# Antibody contacts with an Acinetobacter PF11367 family protein

Target, a PF11367 family protein from Acinetobacter: MLASEAIYQILGSIFNDRVGPSPLPEGFDKSETYITYEGISSMPLMTVKNWTGHDHVRIQVNVMNHDNIECEKAAIKVKREMDSQSIIKCEFLGERYAGLDVETQLWQIQIDFYMWQITC

Starting antibody Fv, with heavy (HC) and light (LC) chains each numbered sequentially: VH: QVQLVQSGAEVKKPGSSVKVSCKVSGGLFRYRFVNWVRQAPGQGLEWMGRILGLFGLTNYAQKFQGRVTITADESTSTAYMELSSLRSEDTAVYYCARHHTGSRLAIWGQGTMVTVSS VL: DIQMTQSPSSLSASVGDRVTITCQASQDVYDYLNWYQHKPGKAPNLLISDATILLTGVPSRFSGSGSGTHFTFTISSLQPEDIATYYCQHIRGPLPHTFGQGTKLEIK

Computed backbone of the complex, before any changes:
């Protein structure tokens, strides 16, 4: 399972399917809490001689809302659901408060996870 | 606005299969789950499964595992639910549904009556 | 799977009565709970999301409360058009998004 597939499985329903890649495609509604994801880095899992077909990926999950408190509440939901699931090995790496983007008027919290995916 | 339009009513014999379609218009298809729910006469609502057009990602209720196959065609923005080895207790109205972008409204198809009789 | 148990299974009440329906989840679903109204011959209609959020256009006599494993749906003053079957549904994670058994509401 890809890390991105897991993000939809874990987070999709509780955010009313307001989950998408970064940058978002046209037609996404940004008026309520929404989630984007992006890959930061990938490290292949190797035997002495061969790639196992598995990768350790660092995924950044971005949480956006026009209200700072709603953004914080949503970030708690993300961390809780990523921690309590069993469909993919996942480790919480850190959280960063990116603040208010003055052009979009969106508050953003960035949450990094280390995820073990099956790439092939 | 987003609309879900389902295929027409079907009459099937026990042991056969049925495939119901759900065309999504007026919104994003690829990034949204389409859910399938049924209601047998005199019974409650029963969640069957869902699909995400991106990846073809599916989840099924345990009761239907092995008999249900849910698929999607992104080029036509259409989801399909196929139920095999039909029994008389599979007689029901079958719905597709999804969340609306921008609000917490659920959008439902009109329902498809499937009658299984010998 | 998370099992959703509604109580009562059926209910008769008079116009103007306060009606209360409960829903219990077999596992913690936090506030990830929806309430539906289903009338014969129509698709289900979502009334309340996230346990407490009344959807746009839904009359204010409808309300929801609770979190975790116990939830309550209330009609403050029953109207004739409220005859329907009511369902709770959880939407937590990748688990099957199961419905309660339903509560059939009738007018005396």
């Amino acid at each position: 399972m890809l890390a991105s597939e897991a993000i939809y499985q874990i987070l999709g329903s509780i955010f009313n399917d307001r989950v998408g890649p970064s940058p978002l495609p046209e037609g996404f509604d940004k008026s309520e809490t929404y989630i984007t994801y992006e890959g930061i880095s990938s490290m292949p899992l190797m035997t002495v001689k061969n790639w196992t077909g598995h990768d350790h990926v660092r995924i950044q999950v971005n949480v956006m809302n026009h209200d700072n408190i709603e953004c914080e509440k949503a970030a708690i939901k993300v961390k809780r659901e990523m921690d309590s699931q069993s469909i993919i090995k996942c480790e919480f790496l850190g959280e960063r408060y990116a603040g208010l983007d003055v052009e979009t008027q969106l508050w953003q919290i960035q949450i990094d996870f280390y995820m073990w995916q099956i790439t092939c | 606005q987003v609309q879900l339009v389902q295929s027409g009513a079907e009459v099937k014999k026990p042991g056969s299969s049925v495939k119901v379609s759900c065309k999504v218009s007026g919104g994003l298809f690829r990034y949204r789950f389409v859910n399938w729910v049924r209601q047998a006469p005199g019974q409650g609502l029963e969640w069957m499964g869902r699909i995400l057009g991106l990846f073809g990602l599916t989840n099924y209720a345990q009761k239907f595992q092995g008999r249900v196959t849910i698929t999607a065609d992104e080029s036509t923005s259409t989801a399909y639910m196929e139920l095999s080895s039909l029994r008389s207790e599979d007689t029901a109205v079958y719905y597709c549904a999804r969340h609306h972008t921008g609000s917490r409204l659920a959008i439902w198809g009109q329902g498809t009556m499937v009658t299984v009789s010998s | 799977d998370i099992q959703m148990t509604q109580s009562p299974s059926s209910l008769s009440a008079s116009v103007g009565d306060r009606v209360t329906i409960t829903c219990q989840a077999s596992q913690d679903v936090y506030d990830y709970l929806n309430w539906y109204q289903h009338k014969p011959g129509k698709a289900p209609n979502l009334l309340i999301s996230d346990a407490t959020i009344l959807l746009t256009g839904v009359p204010s006599r409808f309300s929801g409360s609770g979190s975790g494993t116990h939830f309550t749906f209330t009609i403050s003053s029953l109207q004739p058009e409220d005859i329907a079957t009511y369902y709770c549904q959880h939407i937590r994670g990748p688990l099957p998004h199961t419905f309660g058994q339903g509560t059939k509401l009738e007018i005396k």

All structures were modelled, and their effects on binding were predicted rather than measured.

## The light chain and the Glu81 helix

Trial 1 put valine in place of LC Asp31 and tyrosine in place of LC Arg92, with no appreciable predicted effect. The salt bridges from these positions to target Lys77 and Glu81 disappeared, as did a hydrogen bond to Ser84, although the tyrosine still lay against Glu81. Perhaps these ion pairs barely repaid the cost of shedding water.

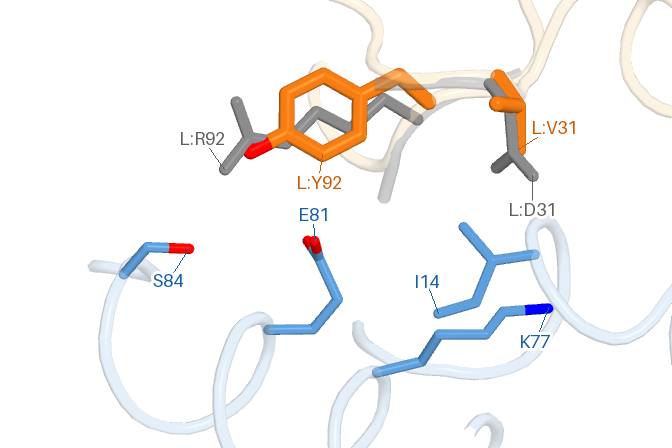
Valine at LC 31 and tyrosine at LC 92 near target Lys77, Glu81 and Ser84, with old side chains gray, new ones orange and target residues blue. These views use one predicted model apiece and draw its polar contacts as dashes; the text goes by what most predictions agree on, which may be fewer bonds.

## Heavy-chain loops around Pro21 and Tyr8

Given aspartate in place of HC Tyr31 and arginine in place of HC Leu57, predicted binding dropped sharply in trial 2. The tyrosine had rested on target Pro21, Pro25 and Phe28, and the leucine on Gln9. No reliable pose emerged, but charged groups plausibly suited these packing roles poorly.

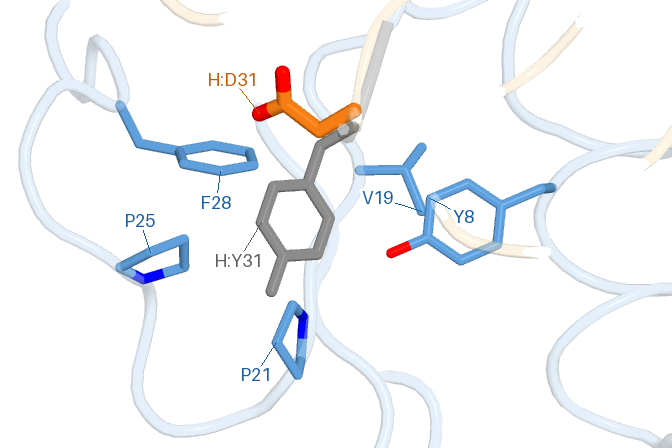
Aspartate at HC 31, laid onto the earlier pose near target Pro21, Pro25 and Phe28.

Trial 3 combined tryptophan in place of HC Tyr31, phenylalanine in place of HC Arg50, glutamate in place of HC Leu52 and methionine in place of HC Leu57. Predicted binding showed a large decrease. The pose shifted, and the tryptophan kept both target prolines but missed Phe28. The glutamate set a charge against target Tyr8, a likely penalty, while hydrogen bonds to Asp17 and Gln9 were lost.

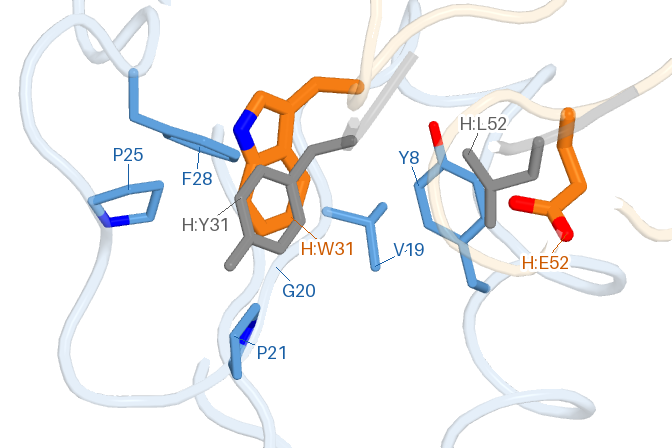
Tryptophan at HC 31 and glutamate at HC 52 with target Tyr8, Pro21, Pro25 and Phe28.

## Contacts from Glu5 to Glu81

Phenylalanine in place of HC Arg104 and histidine in place of LC Tyr32 left trial 4 predicted to bind on par with the current lead, still the starting design. The phenylalanine kept contact with target Asn16 and added Ser13. Histidine, also a ring with a polar edge, preserved the packing on target Ile14 and Lys77 and the hydrogen bond to Glu81, which may explain the tolerance.

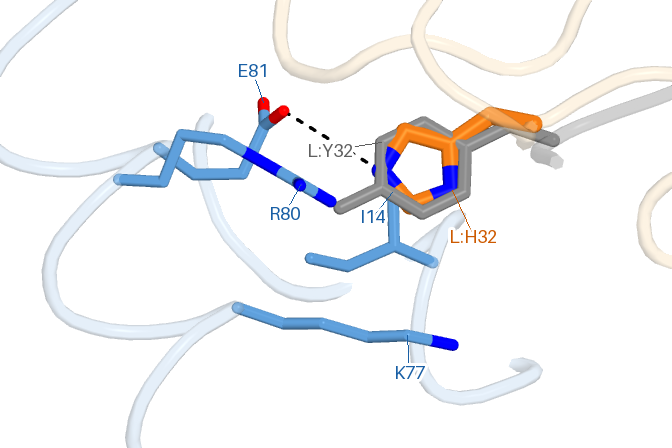
Histidine at LC 32 beside target Ile14, Lys77, Arg80 and Glu81.

For serine in place of HC Phe55 and phenylalanine in place of HC Leu57, trial 5 predicted impaired binding. The original ring had covered Ser4, Glu5 and Tyr8 on a target helix, whereas serine reached only Glu5. The new ring touched target Met1 and Gln9, apparently without making up the loss.

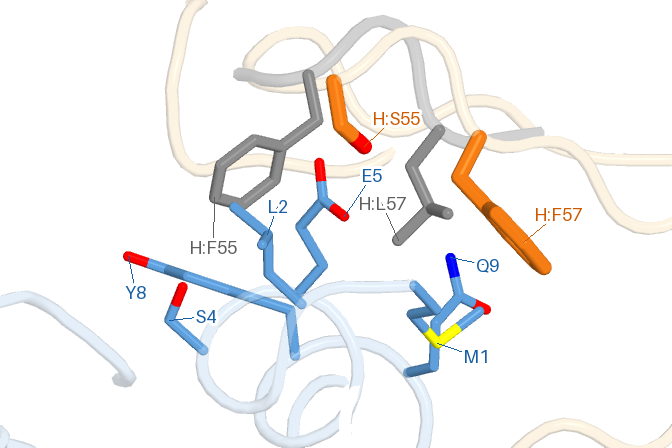
Serine at HC 55 and phenylalanine at HC 57 near target Met1, Ser4, Glu5, Tyr8 and Gln9.

## CDR-H3 and its neighbors around Asn16

Trial 6 placed asparagine in place of HC His100 and serine in place of HC Gly102. The predicted hold tightened, and this became the current lead. The asparagine only grazed target Asn16, and the serine Asn16 and Arg18. Between them, however, HC Thr101 gained a backbone hydrogen bond to Arg18, suggesting a better-seated loop.

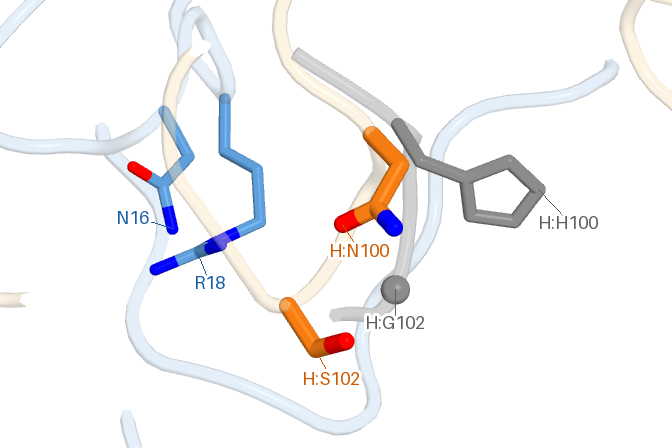
Asparagine at HC 100 and serine at HC 102 near target Asn16 and Arg18, with the old binder laid onto the new pose.

In trial 7, isoleucine in place of HC Ser102 and arginine in place of LC Tyr32 were predicted to be unfavorable. The arginine hydrogen-bonded to target Ser13, Ile14 and Asn16 but abandoned Lys77, Arg80 and Glu81, seemingly a poor exchange. The isoleucine scarcely reached target Asp29, and the bond from HC Thr101 to Arg18 vanished.

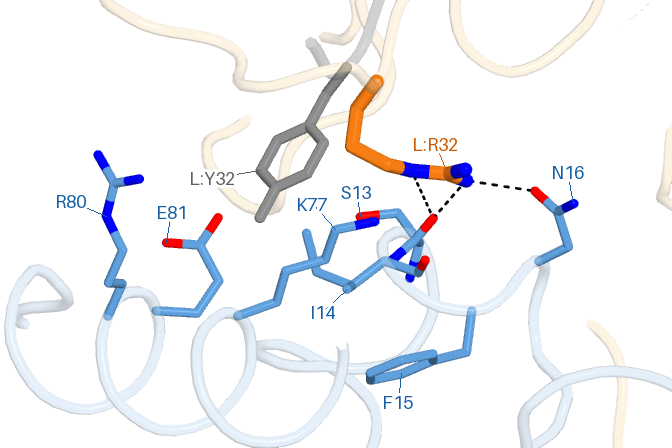
Arginine at LC 32 among target Ser13, Ile14, Asn16, Lys77, Arg80 and Glu81.

With glycine in place of HC Tyr31 and valine in place of HC His99, predicted binding dropped in trial 8. Valine still packed on target Asn16, but glycine had no side chain to cover Pro21, Pro25 and Phe28, the likelier cost. HC Leu28 also lost touch with target Phe28.

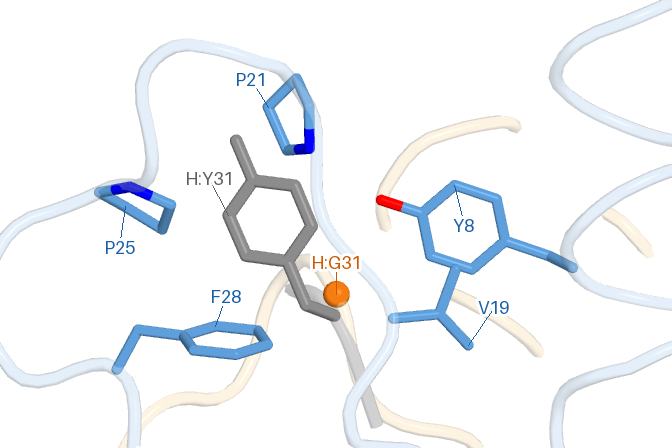
Glycine at HC 31 near target Pro21, Pro25 and Phe28.

## CDR-H1 and the surrounding loops

Trial 9 brought isoleucine in place of HC Leu28, methionine in place of HC Arg32, glutamate in place of LC Arg92 and arginine in place of LC Gly93. Predicted binding showed a large decrease. The isoleucine kept the old packing, and the new arginine took over the bonds to target Glu81 and Ser84. However, the methionine hardly touched Asp17, HC Tyr31 left Phe28, and LC Ile91 lost its backbone bond to Ser13. Rescuing a salt bridge was evidently not enough.

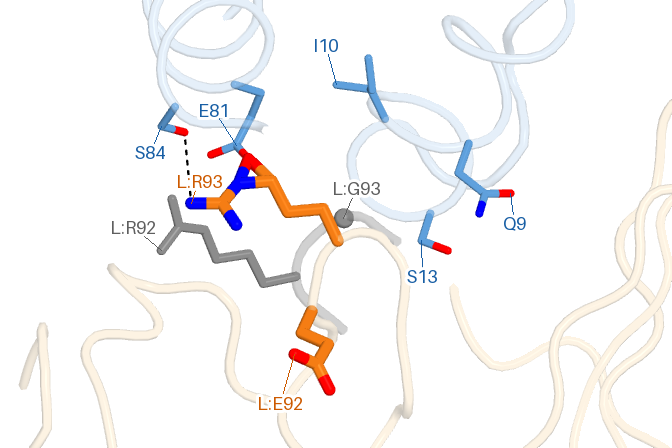
Glutamate at LC 92 and arginine at LC 93 near target Ser13, Glu81 and Ser84.

Trial 10 used tryptophan in place of HC Phe33, tyrosine in place of both HC Leu54 and HC Phe55, and asparagine in place of HC Leu57. It was predicted to be a far poorer binder than the current lead. The first three positions had all packed on target Tyr8, and the fourth on Glu5 and Gln9. Larger rings may have crowded Tyr8, though no dependable pose was available to confirm this.

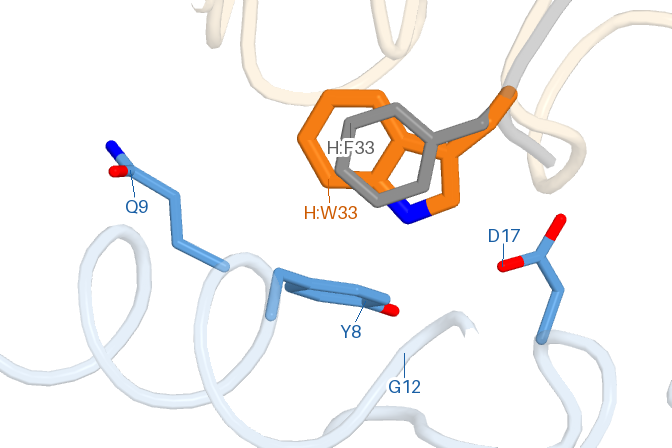
Tryptophan at HC 33 with target Tyr8, Gln9, Gly12 and Asp17.

For phenylalanine in place of HC Tyr31 and lysine in place of HC Leu57, trial 11 predicted severely impaired binding. The pose was again uncertain. The first swap removed only a hydroxyl from the ring over the target prolines, so suspicion fell more on the charge replacing leucine's packing on Glu5 and Gln9, although neither swap was tested alone.

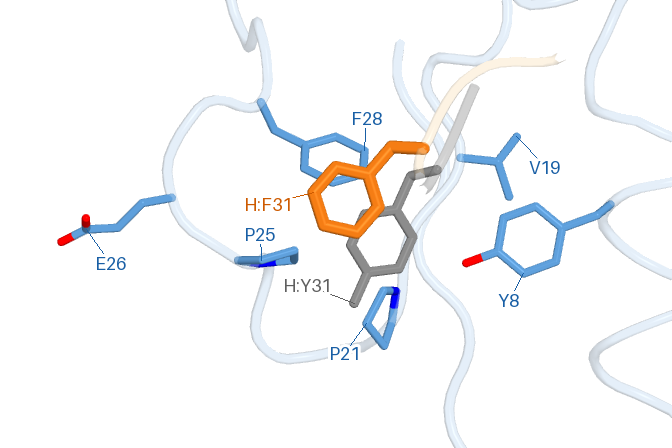
Phenylalanine at HC 31, laid onto the earlier pose near target Pro21, Pro25 and Phe28.

## CDR-L1, CDR-H3 and the polar contacts

Trial 12 put glycine in place of LC Asp31 and methionine in place of LC Tyr32, and the predicted hold loosened. The aspartate had only brushed target Lys77 in the current lead. Methionine still packed on Ile14 and Lys77 but lost the hydrogen bonds to Arg80 and Glu81, suggesting that nonpolar bulk alone was insufficient here.

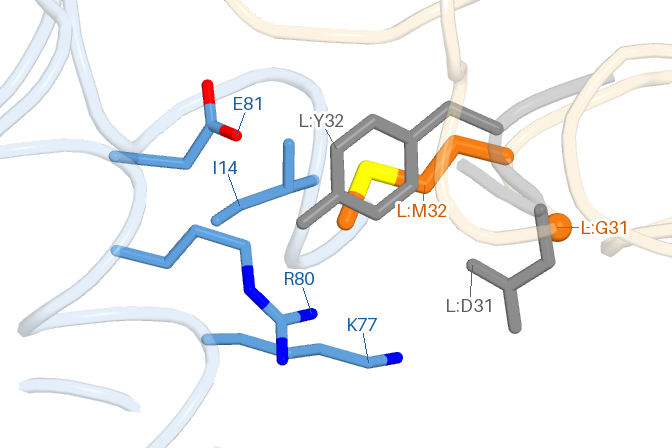
Glycine at LC 31 and methionine at LC 32 near target Ile14, Lys77, Arg80 and Glu81.

Trial 13 combined arginine in place of HC Leu28, aspartate in place of HC Asn100, arginine in place of HC Thr101 and tyrosine in place of HC Ser102. The prediction was strongly unfavorable. The leucine had rested on target Gly27 and Phe28, and the others had lain near Asn16, Arg18 and Asp29. Added charge and bulk may have disrupted both sites, but without a trustworthy pose the cause stayed open.

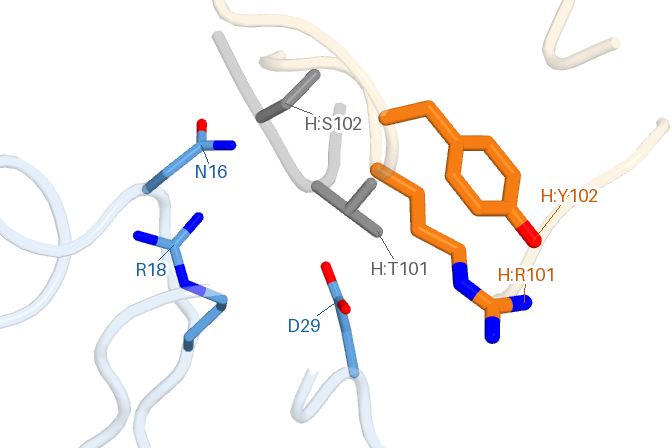
Arginine at HC 101 and tyrosine at HC 102 with target Asn16, Arg18 and Asp29.

Given arginine in place of HC His99 and glycine in place of HC Ser103, predicted binding rose in trial 14, and both swaps entered the current lead. The longer arginine kept the packing on target Asn16 and added a hydrogen bond to it. Glycine perhaps let the loop resettle: HC Ser102 met target Asp29 and HC Arg104 bonded to Ser31, while HC Thr101 released Arg18.

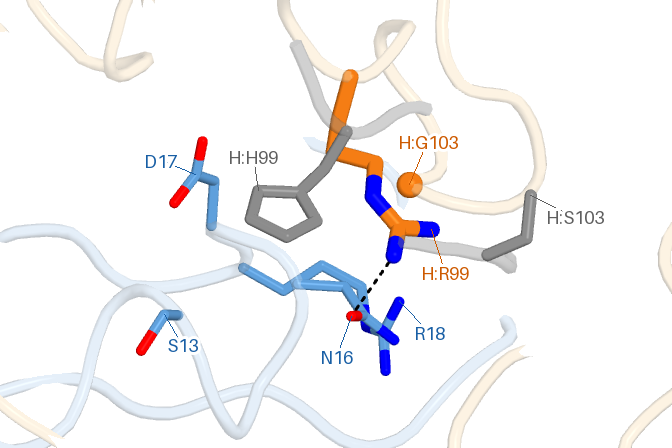
Arginine at HC 99 and glycine at HC 103 near target Asn16, Asp17 and Arg18.

With leucine in place of HC Thr58 and arginine in place of LC Tyr32, trial 15 showed a large decrease in predicted binding. HC 58 merely skimmed target Gln9 before and after, although HC Arg50 lost its bond to Gln9. The new arginine again favored the Ser13 backbone and gave up Lys77 and Glu81, reinforcing the case for a polar ring there.

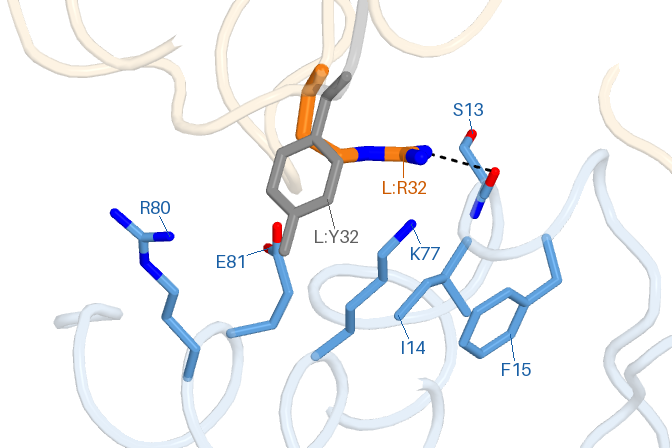
Arginine at LC 32 among target Ser13, Ile14, Lys77 and Glu81.

Trial 16 brought glutamate in place of HC Arg32, threonine in place of HC Val34, glycine in place of HC Leu105 and glycine in place of LC Pro96. It was predicted to bind better than the current lead and replaced it. HC Gly105 gained a backbone hydrogen bond to target Asn16, while HC Arg99 shifted its bond to the Asn16 backbone and reached Asp17, suggesting a closer-fitting loop. The glutamate still packed on Asp17 but lost the arginine's hydrogen bond, which hardly explained a gain. Neither HC 34 nor LC 96 made steady contact.

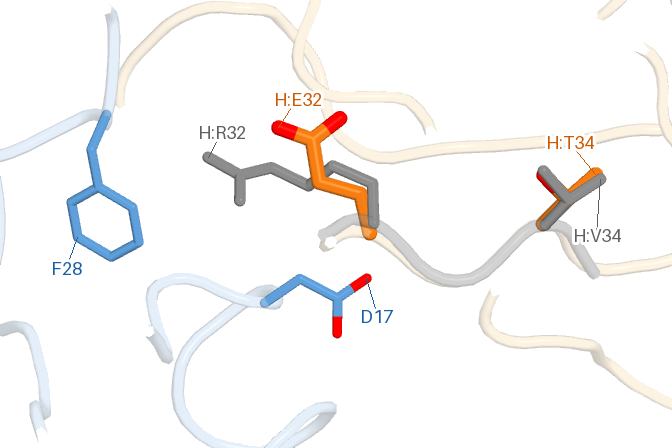
Glutamate at HC 32 and threonine at HC 34 with target Asp17 and Phe28.

## The assembled interface

The best design carried the swaps from trials 6, 14 and 16 and was predicted to bind far better than the start: VH: QVQLVQSGAEVKKPGSSVKVSCKVSGGLFRYEFTNWVRQAPGQGLEWMGRILGLFGLTNYAQKFQGRVTITADESTSTAYMELSSLRSEDTAVYYCARRNTSGRGAIWGQGTMVTVSS VL: DIQMTQSPSSLSASVGDRVTITCQASQDVYDYLNWYQHKPGKAPNLLISDATILLTGVPSRFSGSGSGTHFTFTISSLQPEDIATYYCQHIRGPLGHTFGQGTKLEIK

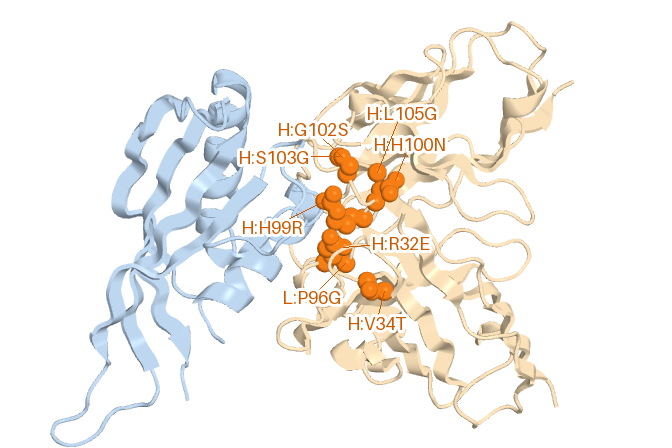
The whole final complex, with the target pale blue, the binder pale orange and side chains differing from the start as orange spheres.

Its confidently modelled interface had CDR-H3 backbone hydrogen bonds to target Asn16, Arg18, Asp29 and Ser31. HC Arg99 and HC Arg104 formed salt bridges with target Asp29 and Glu32 respectively, despite lying near the like-charged Arg18.

Because swaps always came in groups, individual preferences remained inferences. In CDR-H3, the predictions favored arginine at HC 99, small polar residues at HC 100 and 102, and glycine at HC 103 and 105. Elsewhere they favored keeping HC Tyr31 over the target prolines, HC Phe33, Leu52, Leu54 and Phe55 around target Tyr8, and HC Leu57 against Gln9. LC 32 suited a ring able to hydrogen-bond to target Glu81, either tyrosine or histidine, whereas the light-chain salt bridges appeared dispensable. The changes to avoid were added charge at the hydrophobic contacts, loss of the rings at HC 31, HC 55 or LC 32, and bulky side chains at HC 102.